The site posed a problem of mixed chemistry: lysines and an arginine, whose charged tips need polar partners, lay among aromatic and aliphatic side chains that are better shielded from water. It belonged to a bacterial Ras family protein, and the binder was an antibody Fv. All structures and outcomes here were computed predictions, untested by experiment.

Target: MKSAVVVIGSHFVGKSKTINVYLKPKLGLTQKAHVFTLNEKDGFILSQSFEEADRSVDEVIKKYGKYYYFVVAARPKNEEPSNLCEVLEKLSNAGFIVHTVIIDPNDNEIYYDKKADEIINYLKG

Starting design: VH: EVQLQQSGPDLVKPGASVKISCKTSGYTFTDYDLHWVKQSHGKSLEWIGGIEPENGEDSYNQKFKDKATMTVDKSSSTGYMELRSLTSEDSAVYYCTRPPGKDYDDNEFAYWGQGTLVTVSS VL: DIQMTQTTSSLSASLGDRVTITCSASQGIAFLLNWYQQKPDGTVKLLIYYADILQSGVPSRFSGSGSGTDYSLTISNLEPEDIATYYCQQSLNLPLTFGGGTKLEIK

Modelled complex:
Amino acid sequence: MKSAVVVIGSHFVGKSKTINVYLKPKLGLTQKAHVFTLNEKDGFILSQSFEEADRSVDEVIKKYGKYYYFVVAARPKNEEPSNLCEVLEKLSNAGFIVHTVIIDPNDNEIYYDKKADEIINYLKG
Amino acid sequence: EVQLQQSGPDLVKPGASVKISCKTSGYTFTDYDLHWVKQSHGKSLEWIGGIEPENGEDSYNQKFKDKATMTVDKSSSTGYMELRSLTSEDSAVYYCTRPPGKDYDDNEFAYWGQGTLVTVSS
Amino acid sequence: DIQMTQTTSSLSASLGDRVTITCSASQGIAFLLNWYQQKPDGTVKLLIYYADILQSGVPSRFSGSGSGTDYSLTISNLEPEDIATYYCQQSLNLPLTFGGGTKLEIK
Repeated sequence: MKSAVVVIGSHFVGKSKTINVYLKPKLGLTQKAHVFTLNEKDGFILSQSFEEADRSVDEVIKKYGKYYYFVVAARPKNEEPSNLCEVLEKLSNAGFIVHTVIIDPNDNEIYYDKKADEIINYLKG
Repeated sequence: EVQLQQSGPDLVKPGASVKISCKTSGYTFTDYDLHWVKQSHGKSLEWIGGIEPENGEDSYNQKFKDKATMTVDKSSSTGYMELRSLTSEDSAVYYCTRPPGKDYDDNEFAYWGQGTLVTVSS
Repeated sequence: DIQMTQTTSSLSASLGDRVTITCSASQGIAFLLNWYQQKPDGTVKLLIYYADILQSGVPSRFSGSGSGTDYSLTISNLEPEDIATYYCQQSLNLPLTFGGGTKLEIK
């Protein structure tokens, strides 16, 4: 089944670092690349949160719901604005098994490297 | 309504330069990239490059890197493309075009100018 | 560079026909494929983006499909205003590249 990973964190807590610095190289991507292949299936990565990029959840599902893998950043539900509940619901309704990875502030770069491994493990299933 | 209004046709001599304008309206000019596309008579479309109006950051197709220069004027919401050292191979219709979204990775072209015919003749 | 190929350069069809135009890429492009219509007067219009999403204002008789390297545009009920040249374009890698176009004429 299709897999989505929602990377959850407050503004400035390292969502972009986890995705762009640690995850993308593990998938063989440059920092600006958004498309990857894993197990002969296509995936798409959005590193900016819905709230930071002012993205409509409906448009995201329309564009990216066809990908087998999807990684996206979101703010936690206790921050305003937050689209997290809508994101989780609509990704599930689009046929994804939805996983969450929470990013907290951390001084140790190994933390973010391990979070990227966690994301990959969810994608592989 | 998003509109991209290009300057009128130009008839120019070999070796000269031409500067094509693309005046935009109906949106916030600095929020969206502006791209340029060439179409020689009876031929396909070729991407020349794109420019971010906010900061002037650009990308060129290598084929056009020594031929074209893209610039913007934020105060008039107008993009420009200058073609230099013109030859008959530069005779074409040139379009400006804009993606639908603010993401730099949205490279579908939803809005097009009407095209500017450039004719290079001796 | 990613080469986009439309093997059919010209196509004639009758009003009401179902028409399919194909496009192939030199490598997989992961649905990052757009279709454009260019009318005889030079007007260019986006029809389909992300392989199968219909642009706002485009009639529902247009549809897109495909994956990997192979994509197609279908017109389900050909109308007189569909006289145009149709181009595919990949948006995976710079430089952005277009197919050679398929000119559609109505008998």

Numbering is sequential along each chain. Antibody residues are marked HC (heavy chain) or LC (light chain), and unmarked residues are the target's.

At the start, HC Asp103 and HC Asp106 in CDR-H3 formed salt bridges with Arg55 and Lys63. The light chain covered the helical Lys62, Lys63 and Tyr64 and the loop residues Lys66 and Tyr67, and reached Val35 and Asp42 on the strands.

The first round combined HC E54Q/D103S with LC F31N. HC Glu54 had no lasting contact, HC Asp103 paired with Arg55, and LC Phe31 in CDR-L1 lay against Lys66 and Tyr67. Applied to the starting baseline, the set was predicted to strongly disfavor binding and was dropped. The complex could no longer be placed reliably. Removing a charge pair and an aromatic surface together was a plausible cause.

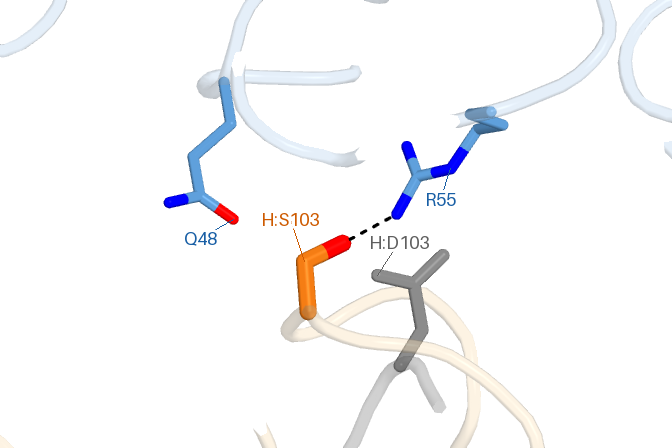
HC D103S near Gln48 and Arg55, with the old side chain gray, the new one orange and the target's residues blue. In every panel, a dashed line is a polar contact in that particular model; some don't hold up in repeat predictions, and the text doesn't count them.

Next came HC D103N with LC Y50I/D52E. Besides the Arg55 salt bridge, this involved CDR-L2, where LC Tyr50 rested on Lys63 and Tyr64 and made a backbone hydrogen bond with Lys66, and LC Asp52 paired with Lys66. Relative to the baseline, these mutations were likely very detrimental to binding, and none was kept. No dependable binding geometry emerged. Asparagine keeps aspartate's shape without its charge, and isoleucine lacks tyrosine's flat face, so either could have contributed.

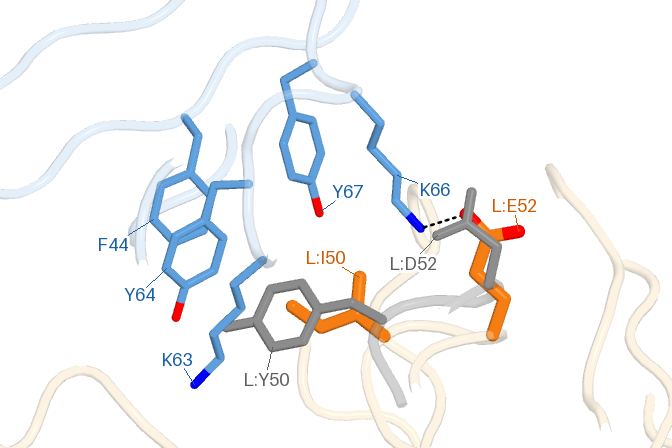
LC Y50I/D52E beside Lys63, Tyr64, Lys66 and Tyr67.

Round three paired HC D105W with LC L32P. HC Asp105 only grazed Phe44, and LC Leu32 only grazed Val35 and Tyr67. The predicted binding verdict was an improvement, and both mutations entered the baseline. HC Trp105 spread across His34, Phe44, Leu46 and Arg55 and hydrogen-bonded to Tyr64, while LC Pro32 merely brushed Tyr67. HC Tyr104 now engaged Lys32 and HC Glu108 paired with Lys63, although LC Ala30 and LC Tyr50 lost their backbone hydrogen bonds. An indole probably suited this largely nonpolar patch better than a carboxylate, but the proline's share was not isolated.

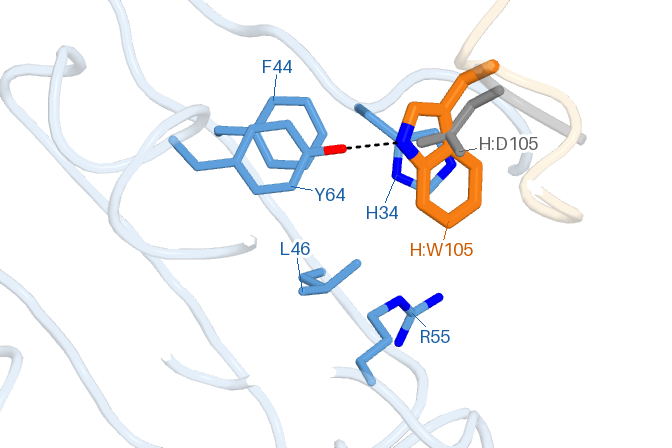
HC D105W among His34, Phe44, Leu46, Arg55 and Tyr64.

Round four tried LC A30M/F31D/D52N. LC Ala30 sat against Tyr67, LC Phe31 against Lys66 and Tyr67, and LC Asp52 paired with Lys66. On this prediction, binding would be much weaker, so the baseline stood. The Fv had no credible placement on the target. Lys66 had lost both its aromatic cover and its established charge partner, and the new LC Asp31 apparently did not compensate.

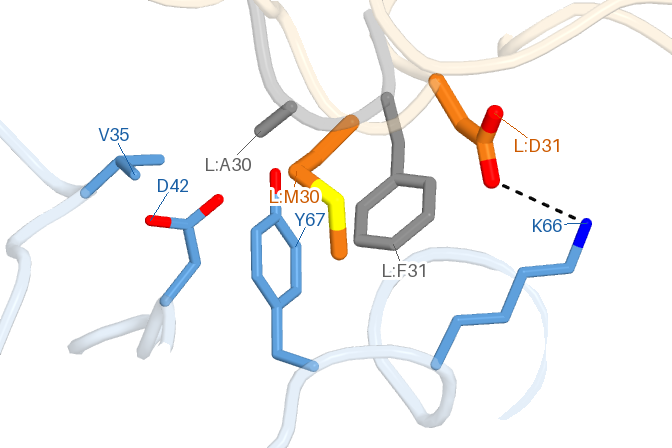
LC A30M/F31D near Val35, Asp42, Lys66 and Tyr67.

Round five introduced HC Y104E/W105N/E108Y. HC Tyr104 lay against and hydrogen-bonded to Lys32 and His34, HC Trp105 covered the patch around Phe44, and HC Glu108 paired with Lys63. Taken as a set, the mutations appeared in the model to disfavor binding and were discarded. HC Glu104 and HC Asn105 each hydrogen-bonded to His34, and the latter still touched Phe44, but their hold on Lys32, Leu46 and Arg55 was gone. HC Tyr108 just skimmed Lys63, which HC Asp103 picked up. New polar contacts seemed a poor substitute for broad aromatic packing.

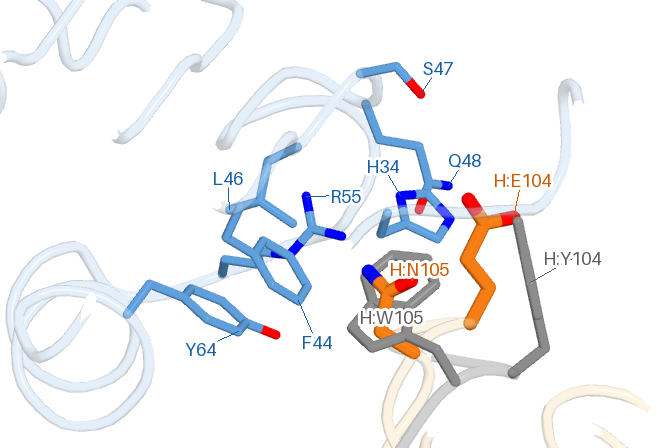
HC Y104E/W105N with His34, Phe44, Leu46, Arg55 and Tyr64.

The sixth round was LC A30S/F31L/Y50F. LC Ala30 and LC Phe31 flanked Tyr67, the latter also covering Lys66, while LC Tyr50 contacted Lys63, Tyr64, Lys66 and Tyr67 and hydrogen-bonded to the last. Basically, the combination pushed predicted binding downward, and it was left behind. LC Ser30 gained hydrogen bonds to Asp42 and Tyr67, and LC Leu31 kept the same neighbors. LC Phe50 lost the Lys66 contact and the Tyr67 hydrogen bond, suggesting a role for the hydroxyl, though the smaller side chain at LC 31 may also have mattered.

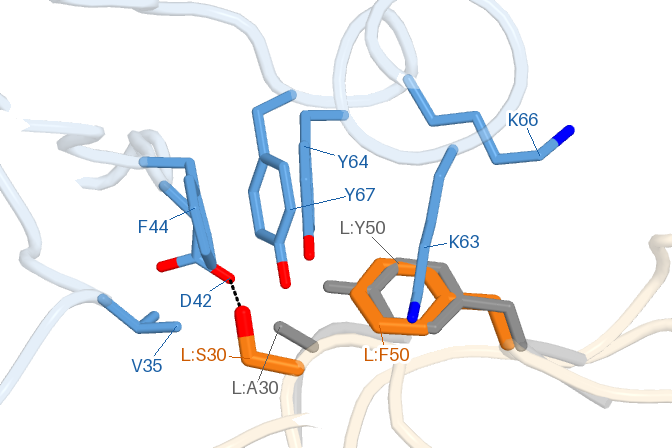
LC A30S/Y50F near Asp42, Lys63, Tyr64, Lys66 and Tyr67.

Round seven joined HC Y104F to LC F31L/L92N. HC Tyr104 held Lys32 and His34, LC Phe31 covered Lys66 and Tyr67, and LC Leu92 in CDR-L3 met Val35. Applied to the baseline, these were predicted to disfavor binding and were not retained. HC Phe104 still lay on Lys32 but lost His34 and its hydrogen bonding. LC Leu31 kept its partners, LC Asn92 left Val35, and LC Tyr50 lost its bond to Tyr67. The missing hydroxyl and the polar amide facing a valine were both reasonable suspects.

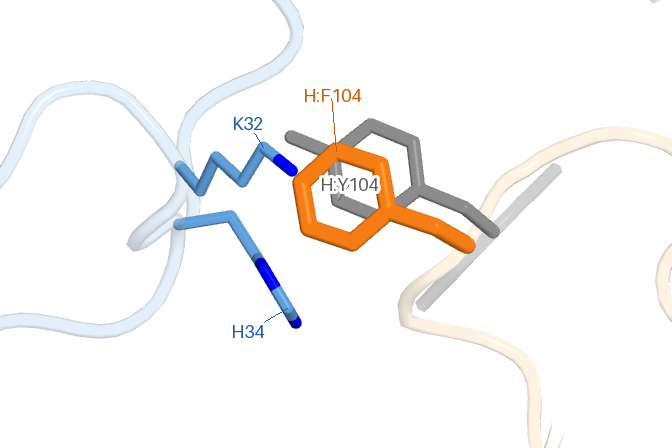
HC Y104F beside Lys32 and His34.

Round eight brought HC D58T/P100L and LC I53L. Neither heavy-chain residue had a stable target contact, while LC Ile53 leaned on Lys62, Lys63 and Lys66. The set was predicted to be beneficial for binding and became the new baseline. HC Thr58 and HC Leu100 stayed off the target, LC Leu53 kept Lys62 and Lys63, and LC Tyr50 traded packing against Lys66 for a backbone hydrogen bond. These contacts did not explain the gain, though replacing a proline might have let CDR-H3 settle differently.

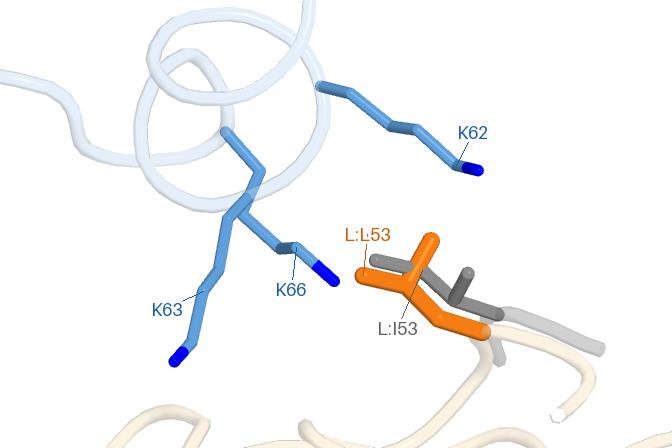
LC I53L alongside Lys62, Lys63 and Lys66.

In round nine, LC Y49W/L53K changed a framework tyrosine that brushed Lys62 and the leucine lying on Lys62 and Lys63. The computed verdict on binding was a worsening, and the baseline was unchanged. LC Trp49 reached Lys63, and LC Lys53 touched Lys62 and hydrogen-bonded to its backbone. However, HC Tyr104 lost its packing with His34, and LC Tyr50 its bond to Lys66. Adding positive charge among lysines was probably unhelpful, though the bulkier tryptophan could have shared the blame.

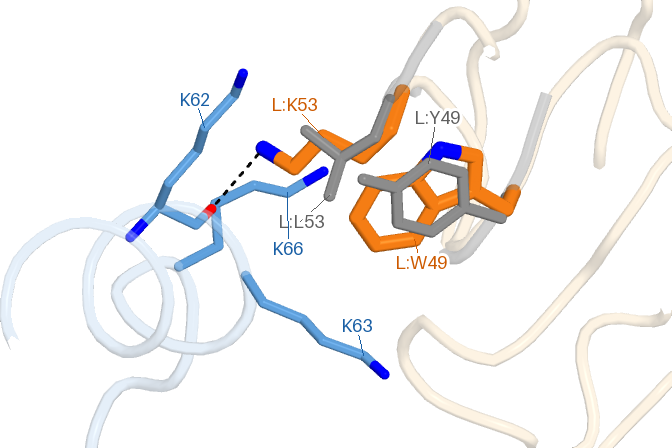
LC Y49W/L53K facing Lys62, Lys63 and Lys66.

Round ten was LC A30L/P32T/Y50W. LC Ala30 touched Asp42 and Tyr67, LC Pro32 skimmed Tyr67, and LC Tyr50 spanned Lys63, Tyr64 and Tyr67, hydrogen-bonding to Lys66 and Tyr67. By this prediction, the mutations would make binding far weaker, and they were rejected. LC Leu30 reached Val35, LC Thr32 made no lasting contact, and LC Trp50 kept the hydrogen bonds. Yet HC Tyr104 let go of His34, and HC Asp106 lost a hydrogen bond to Tyr64. The extra bulk may have shifted the Fv at the expense of CDR-H3.

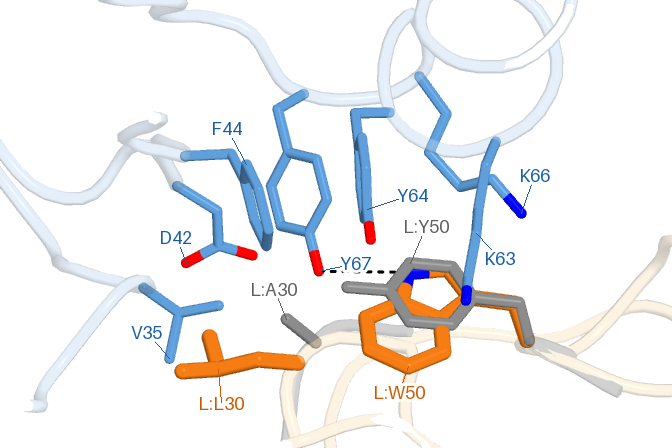
LC A30L/Y50W with Val35, Asp42, Lys63, Tyr64, Lys66 and Tyr67.

Round eleven, HC D103Q/W105I, altered both residues that met Arg55, the aspartate through its salt bridge and the tryptophan at the edge of the Phe44 patch. Taken together, they appeared in the prediction to disfavor binding strongly, and neither was kept. HC Gln103 only brushed Gln48, and HC Ile105 made glancing contact with Leu46, Arg55 and Tyr64. Arg55 was left almost unattended, which probably accounted for much of the loss.

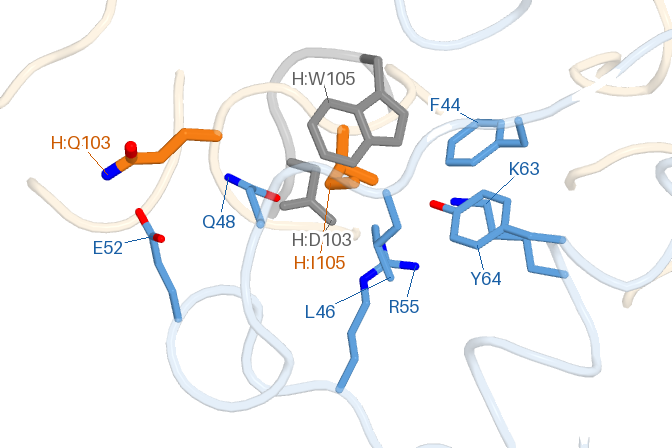
HC D103Q/W105I near Phe44, Leu46, Gln48, Arg55 and Tyr64.

Round twelve made LC A30G/Y49F/D52E. LC Ala30 lay against Asp42 and Tyr67, LC Tyr49 grazed Lys62, and LC Asp52 paired with Lys66. In essence, the mutations moved expected binding downward, so the baseline held. LC Gly30 kept only a faint touch on Asp42, and LC Phe49 left the target. LC Glu52 preserved the salt bridge and added packing, but LC Tyr50 lost its backbone bond to Lys66. Several small losses may have added up.

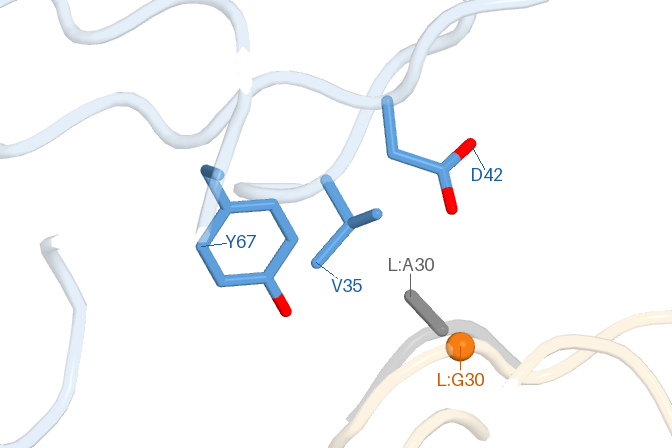
LC A30G near Val35, Asp42 and Tyr67.

Round thirteen restored starting residues with HC W105D and LC P32L/L53I. The tryptophan covered the Phe44 patch, the proline skimmed Tyr67, and the leucine lay on Lys62 and Lys63. Applied to the baseline, the reversions were predicted to disfavor binding heavily and were dropped. The restored light-chain residues made much the same contacts as those they replaced, whereas HC Asp105 kept only the Tyr64 hydrogen bond. HC Tyr104 also lost Lys32, and HC Asp106 its bond to Tyr64. This suggested that the tryptophan both covered the patch and steadied its neighbors.

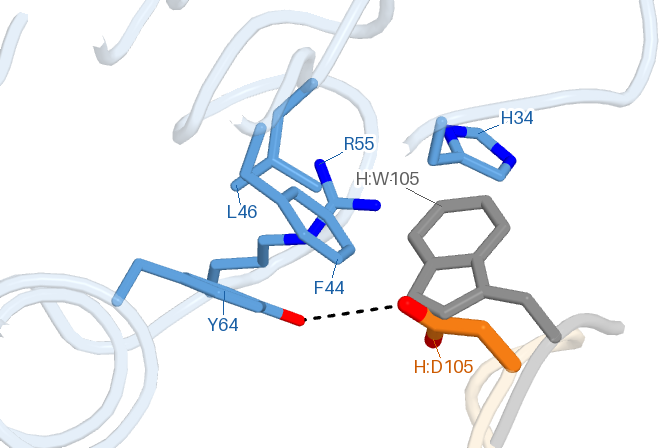
HC W105D among His34, Phe44, Leu46, Arg55 and Tyr64.

Round fourteen applied LC F31I/Y50H to the aromatic pair around Lys66 and Tyr67, with the tyrosine also resting on Lys63 and Tyr64. Against the baseline, this was likely detrimental to binding and was not adopted. LC Ile31 retained its partners, and LC His50 added a hydrogen bond to the Lys63 backbone but lost Tyr67. The shorter ring apparently could not bridge helix and loop as fully.

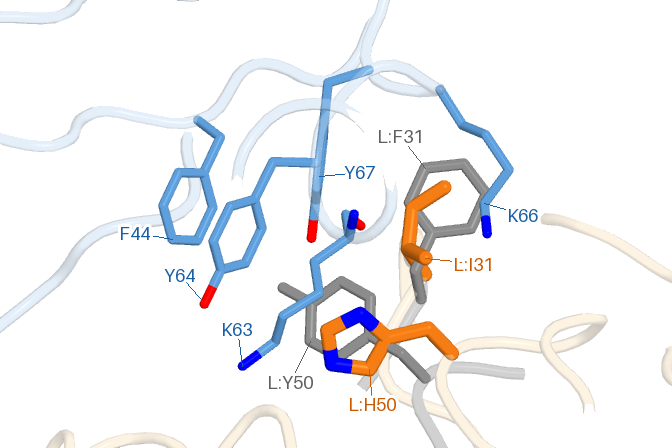
LC F31I/Y50H beside Lys63, Tyr64, Lys66 and Tyr67.

Round fifteen combined HC W105I with LC Y50S, replacing the indole on the Phe44 patch and the phenol spanning Lys63, Tyr64 and Tyr67. The modelled binding verdict was a decline, and the baseline remained. HC Ile105 touched His34, Phe44 and Tyr64 but missed Leu46 and Arg55. LC Ser50 only hydrogen-bonded to Lys66, and HC Tyr104 lost its hydrogen bonds. Both smaller side chains probably left too much surface uncovered.

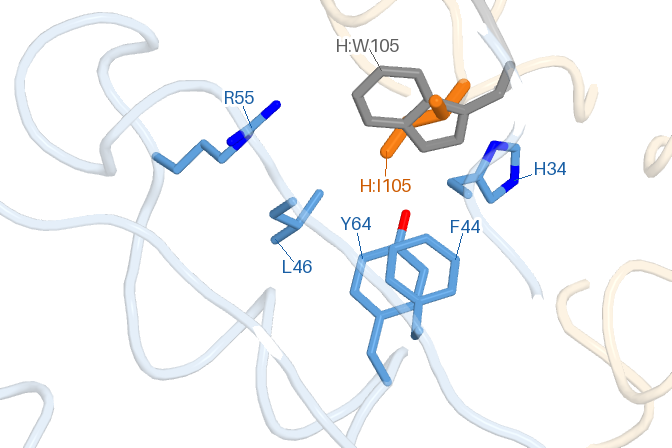
HC W105I with His34, Phe44, Leu46, Arg55 and Tyr64.

The best design was therefore the baseline from round eight, carrying HC D58T/P100L/D105W and LC L32P/I53L. Its predicted binding was far better than that of the starting design, with moderate confidence in the modelled interface.

Final design: VH: EVQLQQSGPDLVKPGASVKISCKTSGYTFTDYDLHWVKQSHGKSLEWIGGIEPENGETSYNQKFKDKATMTVDKSSSTGYMELRSLTSEDSAVYYCTRPLGKDYWDNEFAYWGQGTLVTVSS VL: DIQMTQTTSSLSASLGDRVTITCSASQGIAFPLNWYQQKPDGTVKLLIYYADLLQSGVPSRFSGSGSGTDYSLTISNLEPEDIATYYCQQSLNLPLTFGGGTKLEIK

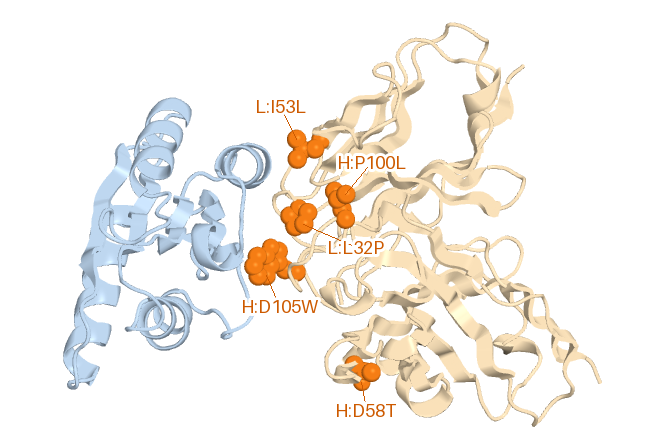
The whole final complex, with the target pale blue, the binder pale orange and the side chains that differ from the start as orange spheres.

Although no mutation was tested alone, the predictions favored large aromatics surrounded by acidic partners for the basic residues. The aromatic contacts came from tryptophan at HC 105 on His34, Phe44, Leu46 and Arg55, tyrosine at HC 104 on Lys32 and His34, tyrosine at LC 50 between Lys63 and Tyr67, and phenylalanine at LC 31 on Lys66 and Tyr67. The charge partners were HC Asp103 for Arg55, HC Asp106 and HC Glu108 for Lys63, and LC Asp52 for Lys66. At the rim, the favored design kept a small alanine at LC 30 and leucines at LC 53 and LC 92, facing the lysine stems and Val35.

The predictions argued against neutralizing HC Asp103, shrinking the aromatics, stripping the hydroxyls from HC Tyr104 and LC Tyr50, adding bulk at LC 30 and LC 50, or placing a positive charge beside the lysines. They favored preserving broad packing and matched charges over trading either for an extra hydrogen bond.